# Changing a nanobody against a phage zinc finger protein

The target is a DNA-binding phage zinc finger domain-containing protein from Alphaproteobacteria.

Target sequence: MPDFTAHRHPALAVSCPICGEDCGHWCRTRNGRTAGDLHDARQAEADRQFIEQHGYGAAMVHAASGWLVDPRGCARD

Starting nanobody, numbered sequentially along its chain: QVQLVESGGALVQPGGSLRLSCAASGFTLRNYYLRWYRQAPGKEREWVAGMNPSGTETSYEDSVKGRFTISRDDARNTVYLQMNSLKPEDTAVYYCNVYYLSSYWGQGTQVTVSS

The predicted pose of the binder on its target:
């Protein structure tokens, strides 16, 4: 199961279905340069896997110590 | 750049209805899981409703099932929460949220249900 707290952006927990970059590695453009943003499809895949693992009510919270999973979605930023 | 703006909160009588809106700019809502949360005074924020990117699946907290409906207008890049049969227990600030973008919460809109 992916660890959504392990990276500087939670969507890095999954591979990108567009550019193929593995867990932990930022997305790349077709010519191999670092993309400006993570691909939308990667973020959608991360959402799908997060919801499958933690449920609709859970949330990611960006705290001073890094990303955290709030399983009840209670925290406010 | 990226913004979520809630609106539609009001003071209503028990049994009344409201429709909340959350307008997004700087990104396209239909690519993301969408959620509504609420926070009553002195309580932790709680999840209320959710919708998948295609809009084909919705889910609700037990206390609002059958009374609240999440929906989306892709042309206006806006998500809604239709709230019917409102109870005093529904009094809270309501927030919309786009998944993974916890920094992309709206500022909230106040709903007050009192007799």
């Amino acid at each position: 199961m992916p660890d959504f707290t392990a990276h500087r952006h939670p969507a890095l927990a999954v591979s990108c279905p567009i550019c193929g970059e593995d867990c932990g590695h930022w997305c790349r453009t077709r010519n191999g340069r670092t993309a400006g943003d993570l691909h939308d499809a990667r973020q959608a895949e991360a959402d799908r896997q997060f919801i499958e693992q933690h449920g609709y009510g859970a949330a990611m919270v960006h705290a001073a110590s890094g990303w955290l999973v709030d399983p009840r979605g209670c925290a406010r930023d | 750049q990226v913004q979520l703006v809630e609106s539609g909160g009001a003071l209503v009588q028990p049994g009344g209805s409201l429709r909340l809106s959350c307008a997004a700019s700087g990104f396209t809502l239909r690519n993301y899981y969408l959620r509504w949360y609420r926070q009553a005074p002195g309580k932790e924020r709680e999840w209320v409703a959710g919708m998948n990117p295609s809009g084909t699946e919705t889910s609700y907290e037990d206390s609002v099932k059958g009374r609240f409906t999440i929906s989306r207008d892709d042309a206006r890049n806006t998500v809604y929460l239709q709230m019917n049969s409102l109870k005093p227990e529904d009094t809270a600030v309501y927030y919309c949220n786009v998944y993974y973008l916890s920094s992309y919460w709206g500022q909230g809109t106040q709903v007050t249900v009192s007799s």

All structures and effects on binding here are computed, and none has been tested experimentally.

## Met51→Tyr/Tyr99→Lys

The starting nanobody, our first reference, has no reliable placement on the target, so its contacts are unknown. What happens with tyrosine in its CDR2 loop and lysine in CDR3?

Prediction: The candidate comes out behind and is dropped. Its placement is also uncertain, so contacts cannot explain why.

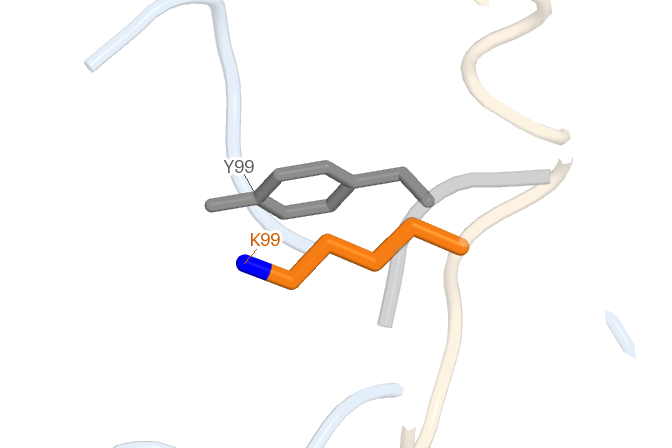
Tyr99→Lys, with the old binder overlaid on the new pose: old side chains are gray, new ones orange and target residues blue, though none is near enough to appear here. Each close-up shows one of several predicted models, with close polar atoms joined by dashes; the description keeps to bonds found in a majority of the models.

## Tyr33→Ser/Asn52→Glu/Tyr100→Gln/Leu101→Tyr

These binder residues also lack known partners. Does changing all three loops help?

Prediction: The set is expected to weaken binding, and no dependable pose emerges to suggest a cause.

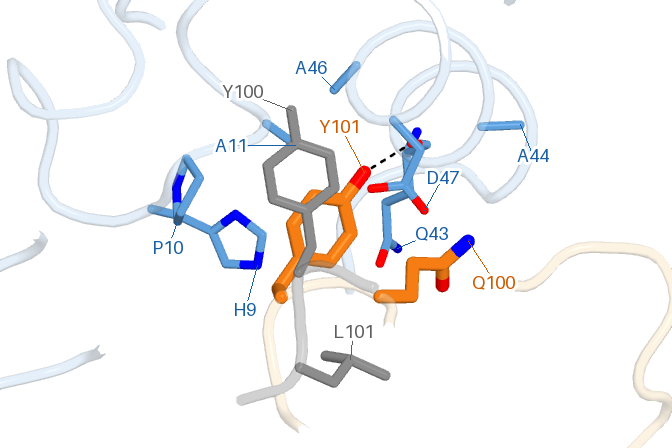
Tyr100→Gln/Leu101→Tyr near target Pro10, Gln43 and Asp47.

## Tyr33→Lys

What if only Tyr33 in CDR1, its contacts still undefined, trades its ring for a flexible, positive side chain?

Prediction: The change is damaging in the model, with no settled interface to interpret. The starting design remains the reference.

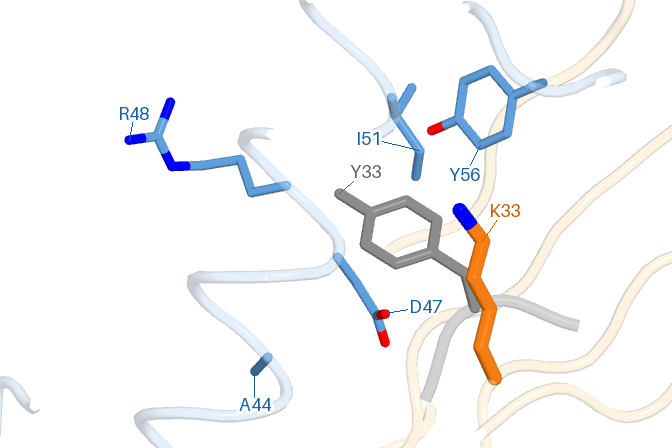
Tyr33→Lys beside target Asp47, Arg48, Ile51 and Tyr56.

## Tyr99→His

Binder Tyr99 has no established contacts either. How does a smaller polar ring fare?

Prediction: Histidine comes out ahead and enters the reference. The nanobody now has a defined pose, although His99 only grazes target Gln43 and Asp47. Those slight contacts do not explain the gain by themselves.

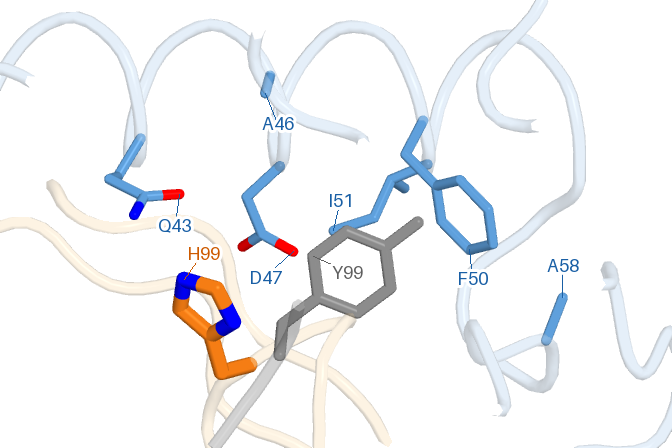
Tyr99→His near target Gln43, Asp47 and Phe50.

## Tyr32→Phe

Tyr32 in CDR1 makes no consistent contact with the target. Does its hydroxyl matter?

Prediction: Removing it is expected to weaken binding, and the pose becomes uncertain again. No lost contact accounts for this, and Tyr32 stays.

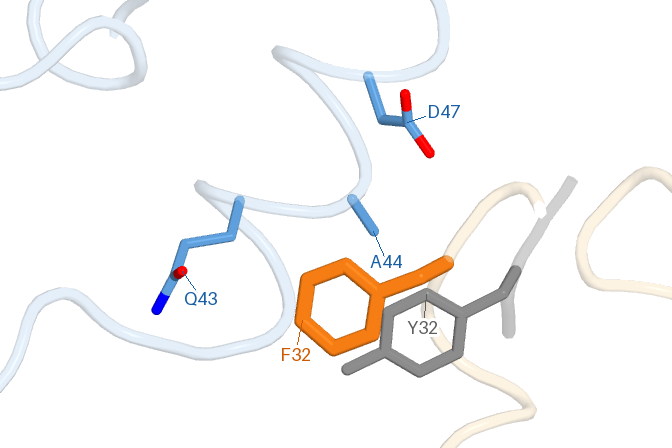
Tyr32→Phe beside target Gln43, Ala44 and Asp47.

## Tyr33→Leu/Leu34→Ile/Arg35→Gln/Gly50→Asn

Binder Tyr33 rests against target Arg48, Ile51 and Tyr56, while binder Arg35 touches Ile51 and forms a salt bridge with target Asp47. Binder Leu34 and Gly50 just brush Tyr56. What follows from replacing all four?

Prediction: The candidate falls far behind and loses its defined pose. Removing both a ring and a charge pair from the target's helix may be responsible, but neither change is isolated.

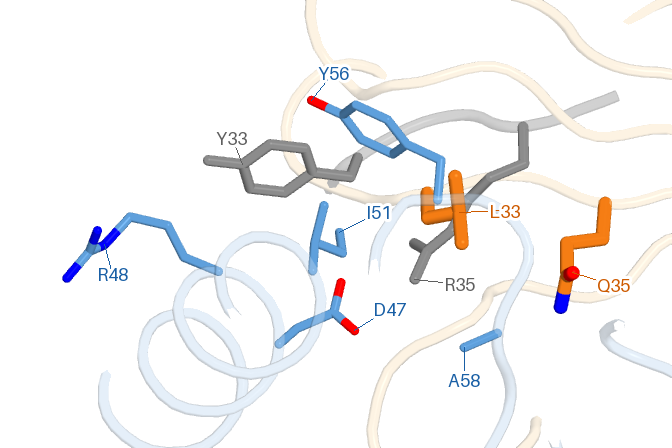
Tyr33→Leu/Arg35→Gln with target Asp47, Arg48, Ile51 and Tyr56.

## Tyr33→Trp/Gly50→Ala/Asn52→Asp/Leu101→Phe

Binder Tyr33, Gly50 and Asn52 all meet target Tyr56, the last through a backbone hydrogen bond. Leu101 in CDR3 lies against target Pro10, Met60 and Trp67. How do three larger side chains and an added acid fare?

Prediction: They are strongly damaging in the model, leaving no reliable placement. Crowding is one possible cause.

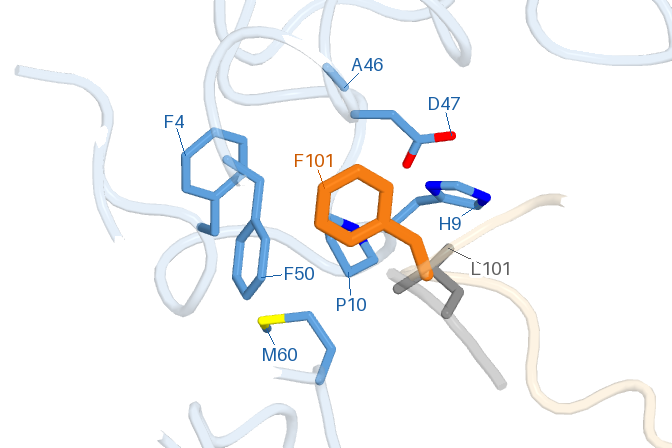
Leu101→Phe among target Phe4, Pro10, Phe50 and Met60.

## Glu57→Asp/Tyr100→Ser

Glu57 in CDR2 skims target Tyr56. Tyr100 in CDR3 covers target Pro10, Ala46, Asp47, Phe50 and Met60, with hydrogen bonds to Ala11, Asp47 and Met60. What does shrinking both do?

Prediction: The pair is expected to strengthen binding and joins the reference. Asp57 hydrogen-bonds to target Tyr56 through both backbone and side chain. Ser100 does likewise with target Asp47 and touches Phe50 and Ile51.

Binder Tyr32 also gains a hydrogen bond to target Asp40, while binder Arg35 loses its salt bridge. The new polar contacts plausibly outweigh the losses.

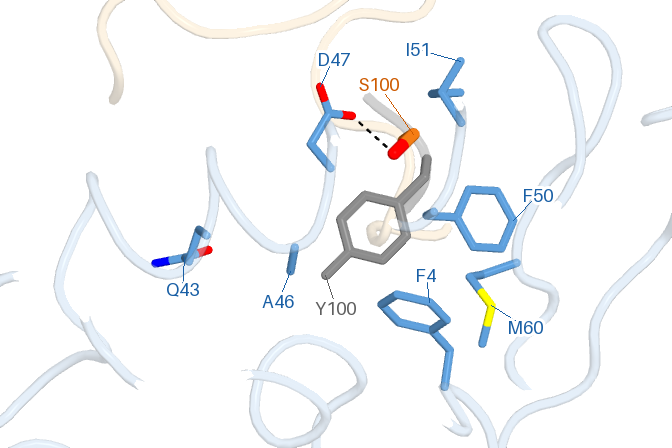
Tyr100→Ser beside target Asp47, Phe50, Ile51 and Met60.

## Arg35→Val/Ser100→Leu

Binder Arg35 now hydrogen-bonds to the target backbone at Tyr56 and Ala58, and binder Ser100 to target Asp47. Can hydrophobic side chains take their places?

Prediction: The candidate comes out far behind, without a settled pose. Neither new side chain can form hydrogen bonds, which may leave polar target groups unpartnered.

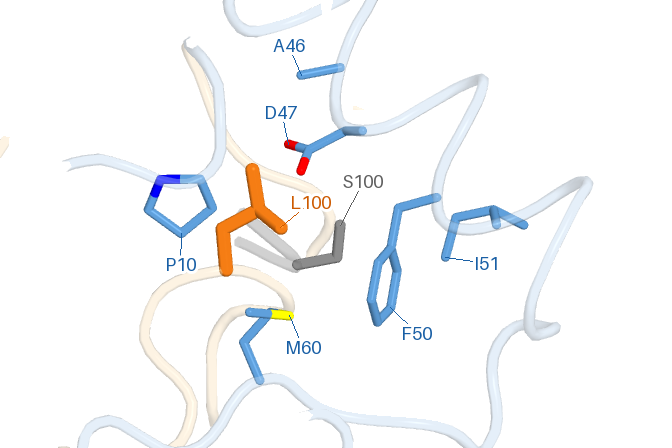
Ser100→Leu near target Asp47, Phe50 and Ile51.

## Tyr33→Asp/Met51→Phe

Binder Tyr33 spans target Asp47, Arg48, Ile51 and Tyr56, whereas binder Met51 scarcely reaches Tyr56. What about an acid at the first position and a ring at the second?

Prediction: Modeled binding weakens sharply, and the placement becomes unclear. Aspartate may sacrifice packing and repel target Asp47, though the new phenylalanine could contribute too.

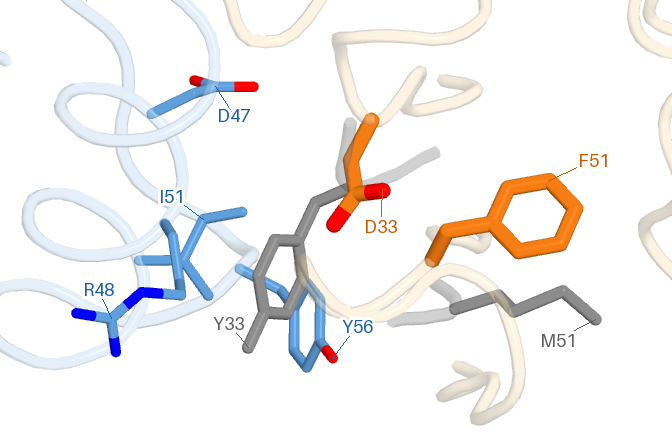
Tyr33→Asp/Met51→Phe with target Asp47, Arg48, Ile51 and Tyr56.

## His99→Asn/Ser103→His

In CDR3, His99 hydrogen-bonds to target Gln43, and Ser103 lightly contacts target Met60, Trp67 and Asp77. What if the loop's histidine moves from one position to the other?

Prediction: The candidate comes out far ahead and becomes the reference. Asn99 sits against target Asp47, and His103 against target His62, Trp67 and Asp77. The ring probably fills space that serine leaves empty, but the credit belongs to the pair.

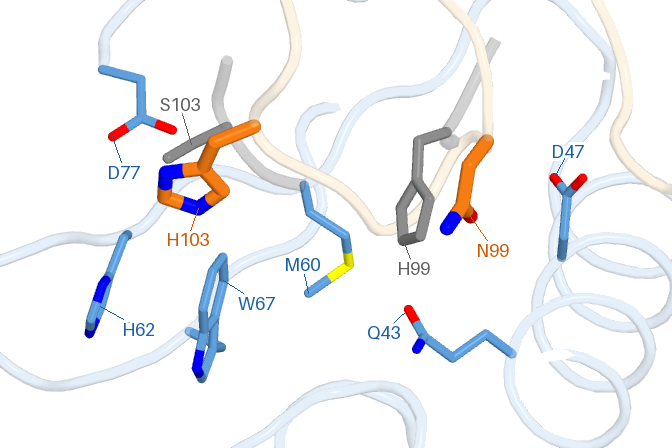
His99→Asn/Ser103→His with target Gln43, Asp47, His62, Trp67 and Asp77.

## Tyr32→Gly/Tyr33→Phe

Binder Tyr32 hydrogen-bonds to target Asp40 and lines the helix at Gln43, Ala44 and Asp47. Its neighbor Tyr33 covers target Asp47, Arg48, Ile51 and Tyr56. What does trimming both do?

Prediction: The changes are strongly damaging in the model. Phe33 keeps tyrosine's contacts, but Gly32 retains only a glancing one with target Asp47. That suggests lost helix coverage, although the missing hydroxyl at binder position 33 may also matter.

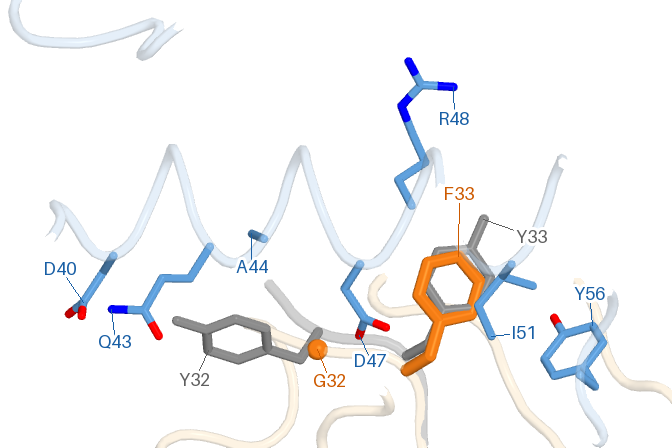
Tyr32→Gly/Tyr33→Phe along target Asp40, Gln43, Ala44, Asp47 and Tyr56.

## Leu101→Val

Binder Leu101 now nestles among target Phe4, Pro10, Ala11, Ala46, Phe50 and Met60. Does a shorter branched side chain make a difference?

Prediction: Valine is tolerated, finishing about level, so the reference keeps leucine. Val101 trades target Met60 for Asp47 but holds the rest of this largely hydrophobic pocket, which seems to accept either size.

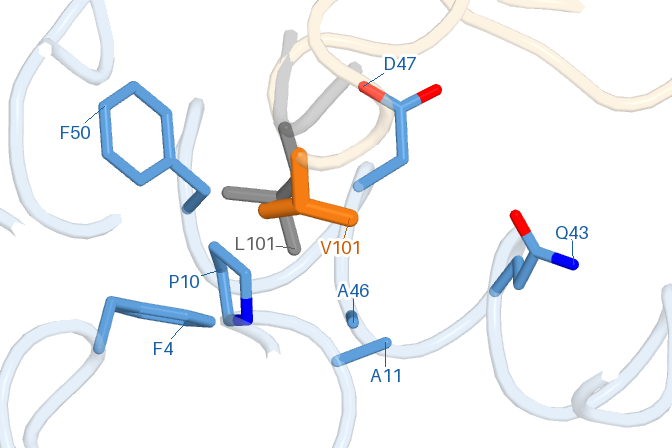
Leu101→Val among target Phe4, Pro10, Ala11, Ala46 and Phe50.

## Tyr32→Phe/Ser59→Arg/Ser100→Glu/Leu101→Val

Binder Tyr32 and Ser100 hydrogen-bond to target Asp40 and Asp47, respectively. Ser59 in CDR2 touches target Tyr56, and binder Leu101 occupies the pocket. How do these four changes work together?

Prediction: The combination is advantageous and is carried forward. Glu100 leaves target Asp47, lies along Phe50, Ala59 and Met60, and hydrogen-bonds to the Met60 backbone. Phe32 loses the Asp40 bond but still covers the helix, Arg59 stays on Tyr56, and Val101 holds the pocket.

Framework Gln39 also gains a hydrogen bond to target Arg76. Since valine alone is neutral and Phe32 alone hurts an earlier reference, glutamate's reach to the target strand is a plausible, unproven contributor.

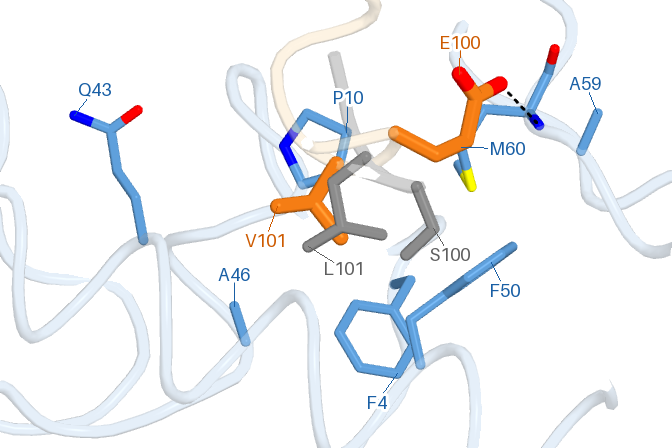
Ser100→Glu/Leu101→Val with target Phe4, Pro10, Phe50, Ala59 and Met60.

## Tyr33→Asp/Asp57→Leu/Arg59→Gln/Val101→Leu

Binder Tyr33, Asp57 and Arg59 surround target Tyr56, with Asp57 supplying a hydrogen bond. What happens when all three change and Val101, in the pocket, reverts to leucine?

Prediction: Binding is expected to weaken greatly. Asp33 hydrogen-bonds to target Tyr56 but brings negative charge close to target Asp47. Leu57 loses steady contact, while Gln59 stays on Tyr56 and Leu101 regains target Met60. Binder Arg35 swaps its bonds to the target backbone for a salt bridge with Asp47. Repulsion and lost hydrogen bonds are likely costs.

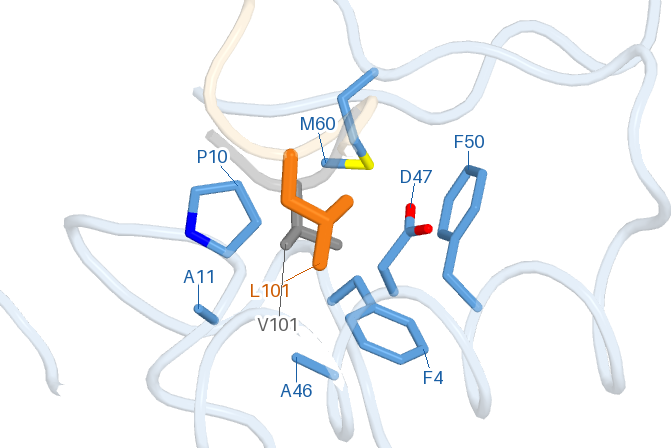
Val101→Leu among target Phe4, Pro10, Phe50 and Met60.

## Glu100→Asp/Ser102→Thr

Binder Glu100 reaches across target Phe50 to Ala59 and Met60, and binder Ser102 hydrogen-bonds to target Gln43. Do two conservative changes matter?

Prediction: The candidate comes out behind. Asp100 keeps the bond to the Met60 backbone but loses Phe50, and Thr102 gives up Gln43 to touch target His9. Side-chain length and shape appear to count even when charge is preserved.

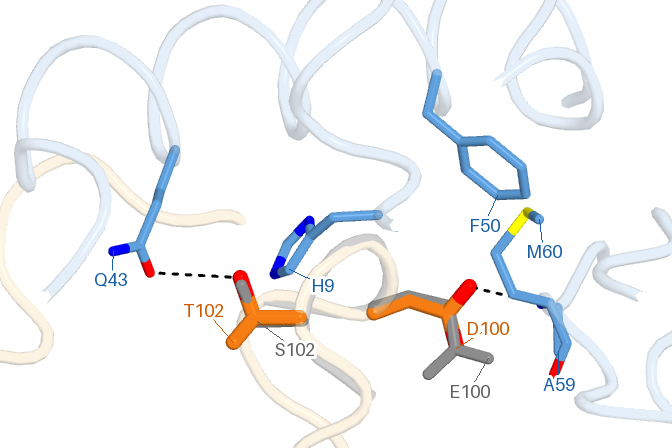
Glu100→Asp/Ser102→Thr with target His9, Gln43, Phe50 and Met60.

## Tyr33→His

Binder Tyr33 still contacts target Asp47, Arg48, Ile51 and Tyr56, its backbone bonded to Asp47. How does histidine compare?

Prediction: It is tolerated, with no clear gain, and tyrosine stays. His33 loses Arg48, keeps the other contacts and adds a side-chain hydrogen bond to Asp47, perhaps an even trade.

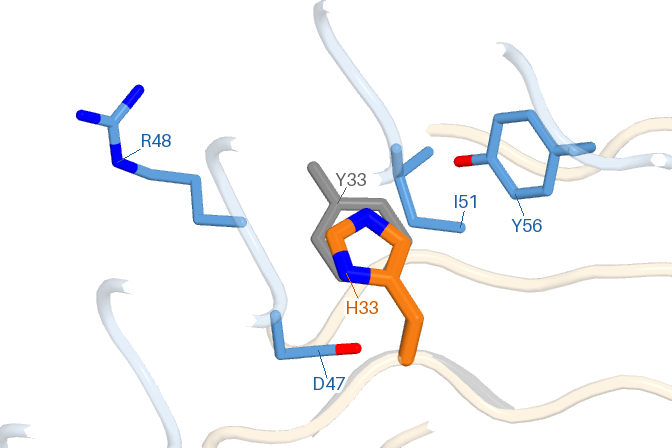
Tyr33→His beside target Asp47, Arg48, Ile51 and Tyr56.

## Phe32→His/Glu100→Arg/Val101→Thr/Ser102→Asn

On the binder, Phe32 covers the target helix, Glu100 holds the strand, Val101 fills the pocket and Ser102 bonds to target Gln43. What does a charge reversal with three polar replacements bring?

Prediction: The candidate lands far behind. Arg100 turns to form a salt bridge with target Asp40, and Thr101 touches only target His9 and Pro10. His32 hardly meets the helix, and Asn102 has no steady partner. The new charge pair apparently cannot repay so much lost packing.

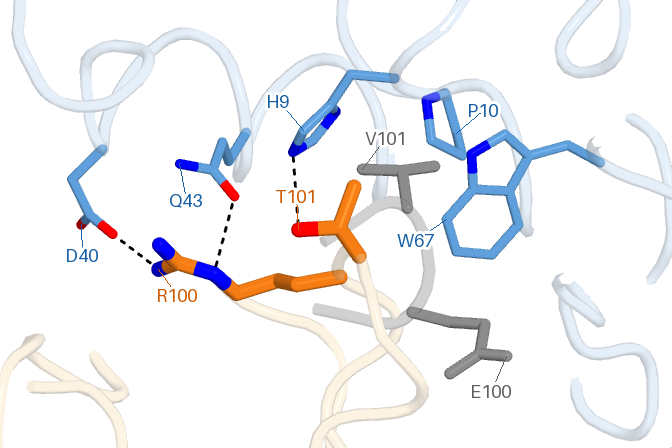
Glu100→Arg/Val101→Thr near target His9, Pro10, Asp40 and Gln43, with the old binder overlaid on the new pose.

## Tyr33→Phe/His103→Asn

Binder Tyr33 spans the target helix and Tyr56. Binder His103 rests on target Met60, Trp67 and Asp77, hydrogen-bonding to the last. What if one loses its hydroxyl and the other its ring?

Prediction: The pair is severely damaging in the model. Phe33 keeps most contacts, but Asn103 retains only Trp67, and framework Gln39 and Arg45 lose hydrogen bonds to target Arg76 and Ala75. A looser hold on the target's tail may explain the drop.

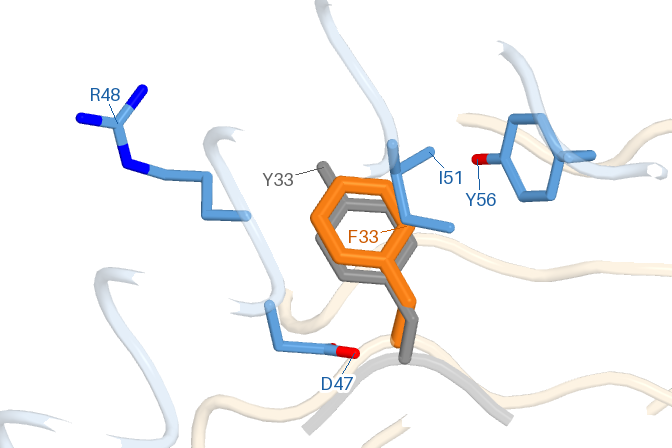
Tyr33→Phe beside target Asp47, Arg48, Ile51 and Tyr56.

## The resulting nanobody

The best design overall carries Tyr32→Phe/Glu57→Asp/Ser59→Arg/Tyr99→Asn/Tyr100→Glu/Leu101→Val/Ser103→His. It comes out far ahead of the start in the prediction, with a confidently modeled interface.

Final sequence: QVQLVESGGALVQPGGSLRLSCAASGFTLRNFYLRWYRQAPGKEREWVAGMNPSGTDTRYEDSVKGRFTISRDDARNTVYLQMNSLKPEDTAVYYCNVNEVSHYWGQGTQVTVSS

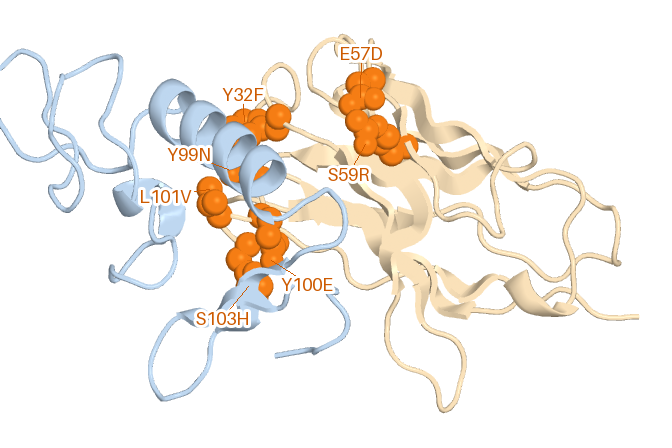
The whole final complex, with the target pale blue, the binder pale orange and side chains that differ from the start as orange spheres.

## What this target wants from a binder

In CDR1, the predictions favor rings at positions 32 and 33 against the target helix, with tyrosine or histidine at 33. Binder Arg35 bonds to the backbone of the following target loop, while binder Trp47, Asp57 and Arg59 gather around target Tyr56.

In CDR3, they favor small polar residues at 99 and 102 beside target Gln43, and glutamate at 100 reaching the target Met60 backbone. Valine or leucine at 101 suits the hydrophobic pocket, and histidine at 103 suits target Trp67 and Asp77. Framework Tyr37, Gln39, Glu44 and Arg45 engage the target's tail.

They disfavor glycine at binder position 32, charged residues at 33, nonpolar replacements at 35 and 57, leucine or arginine at 100, threonine at 101 and loss of the ring at 103. Most of these preferences come from combined changes, so they are inferences about residues working together.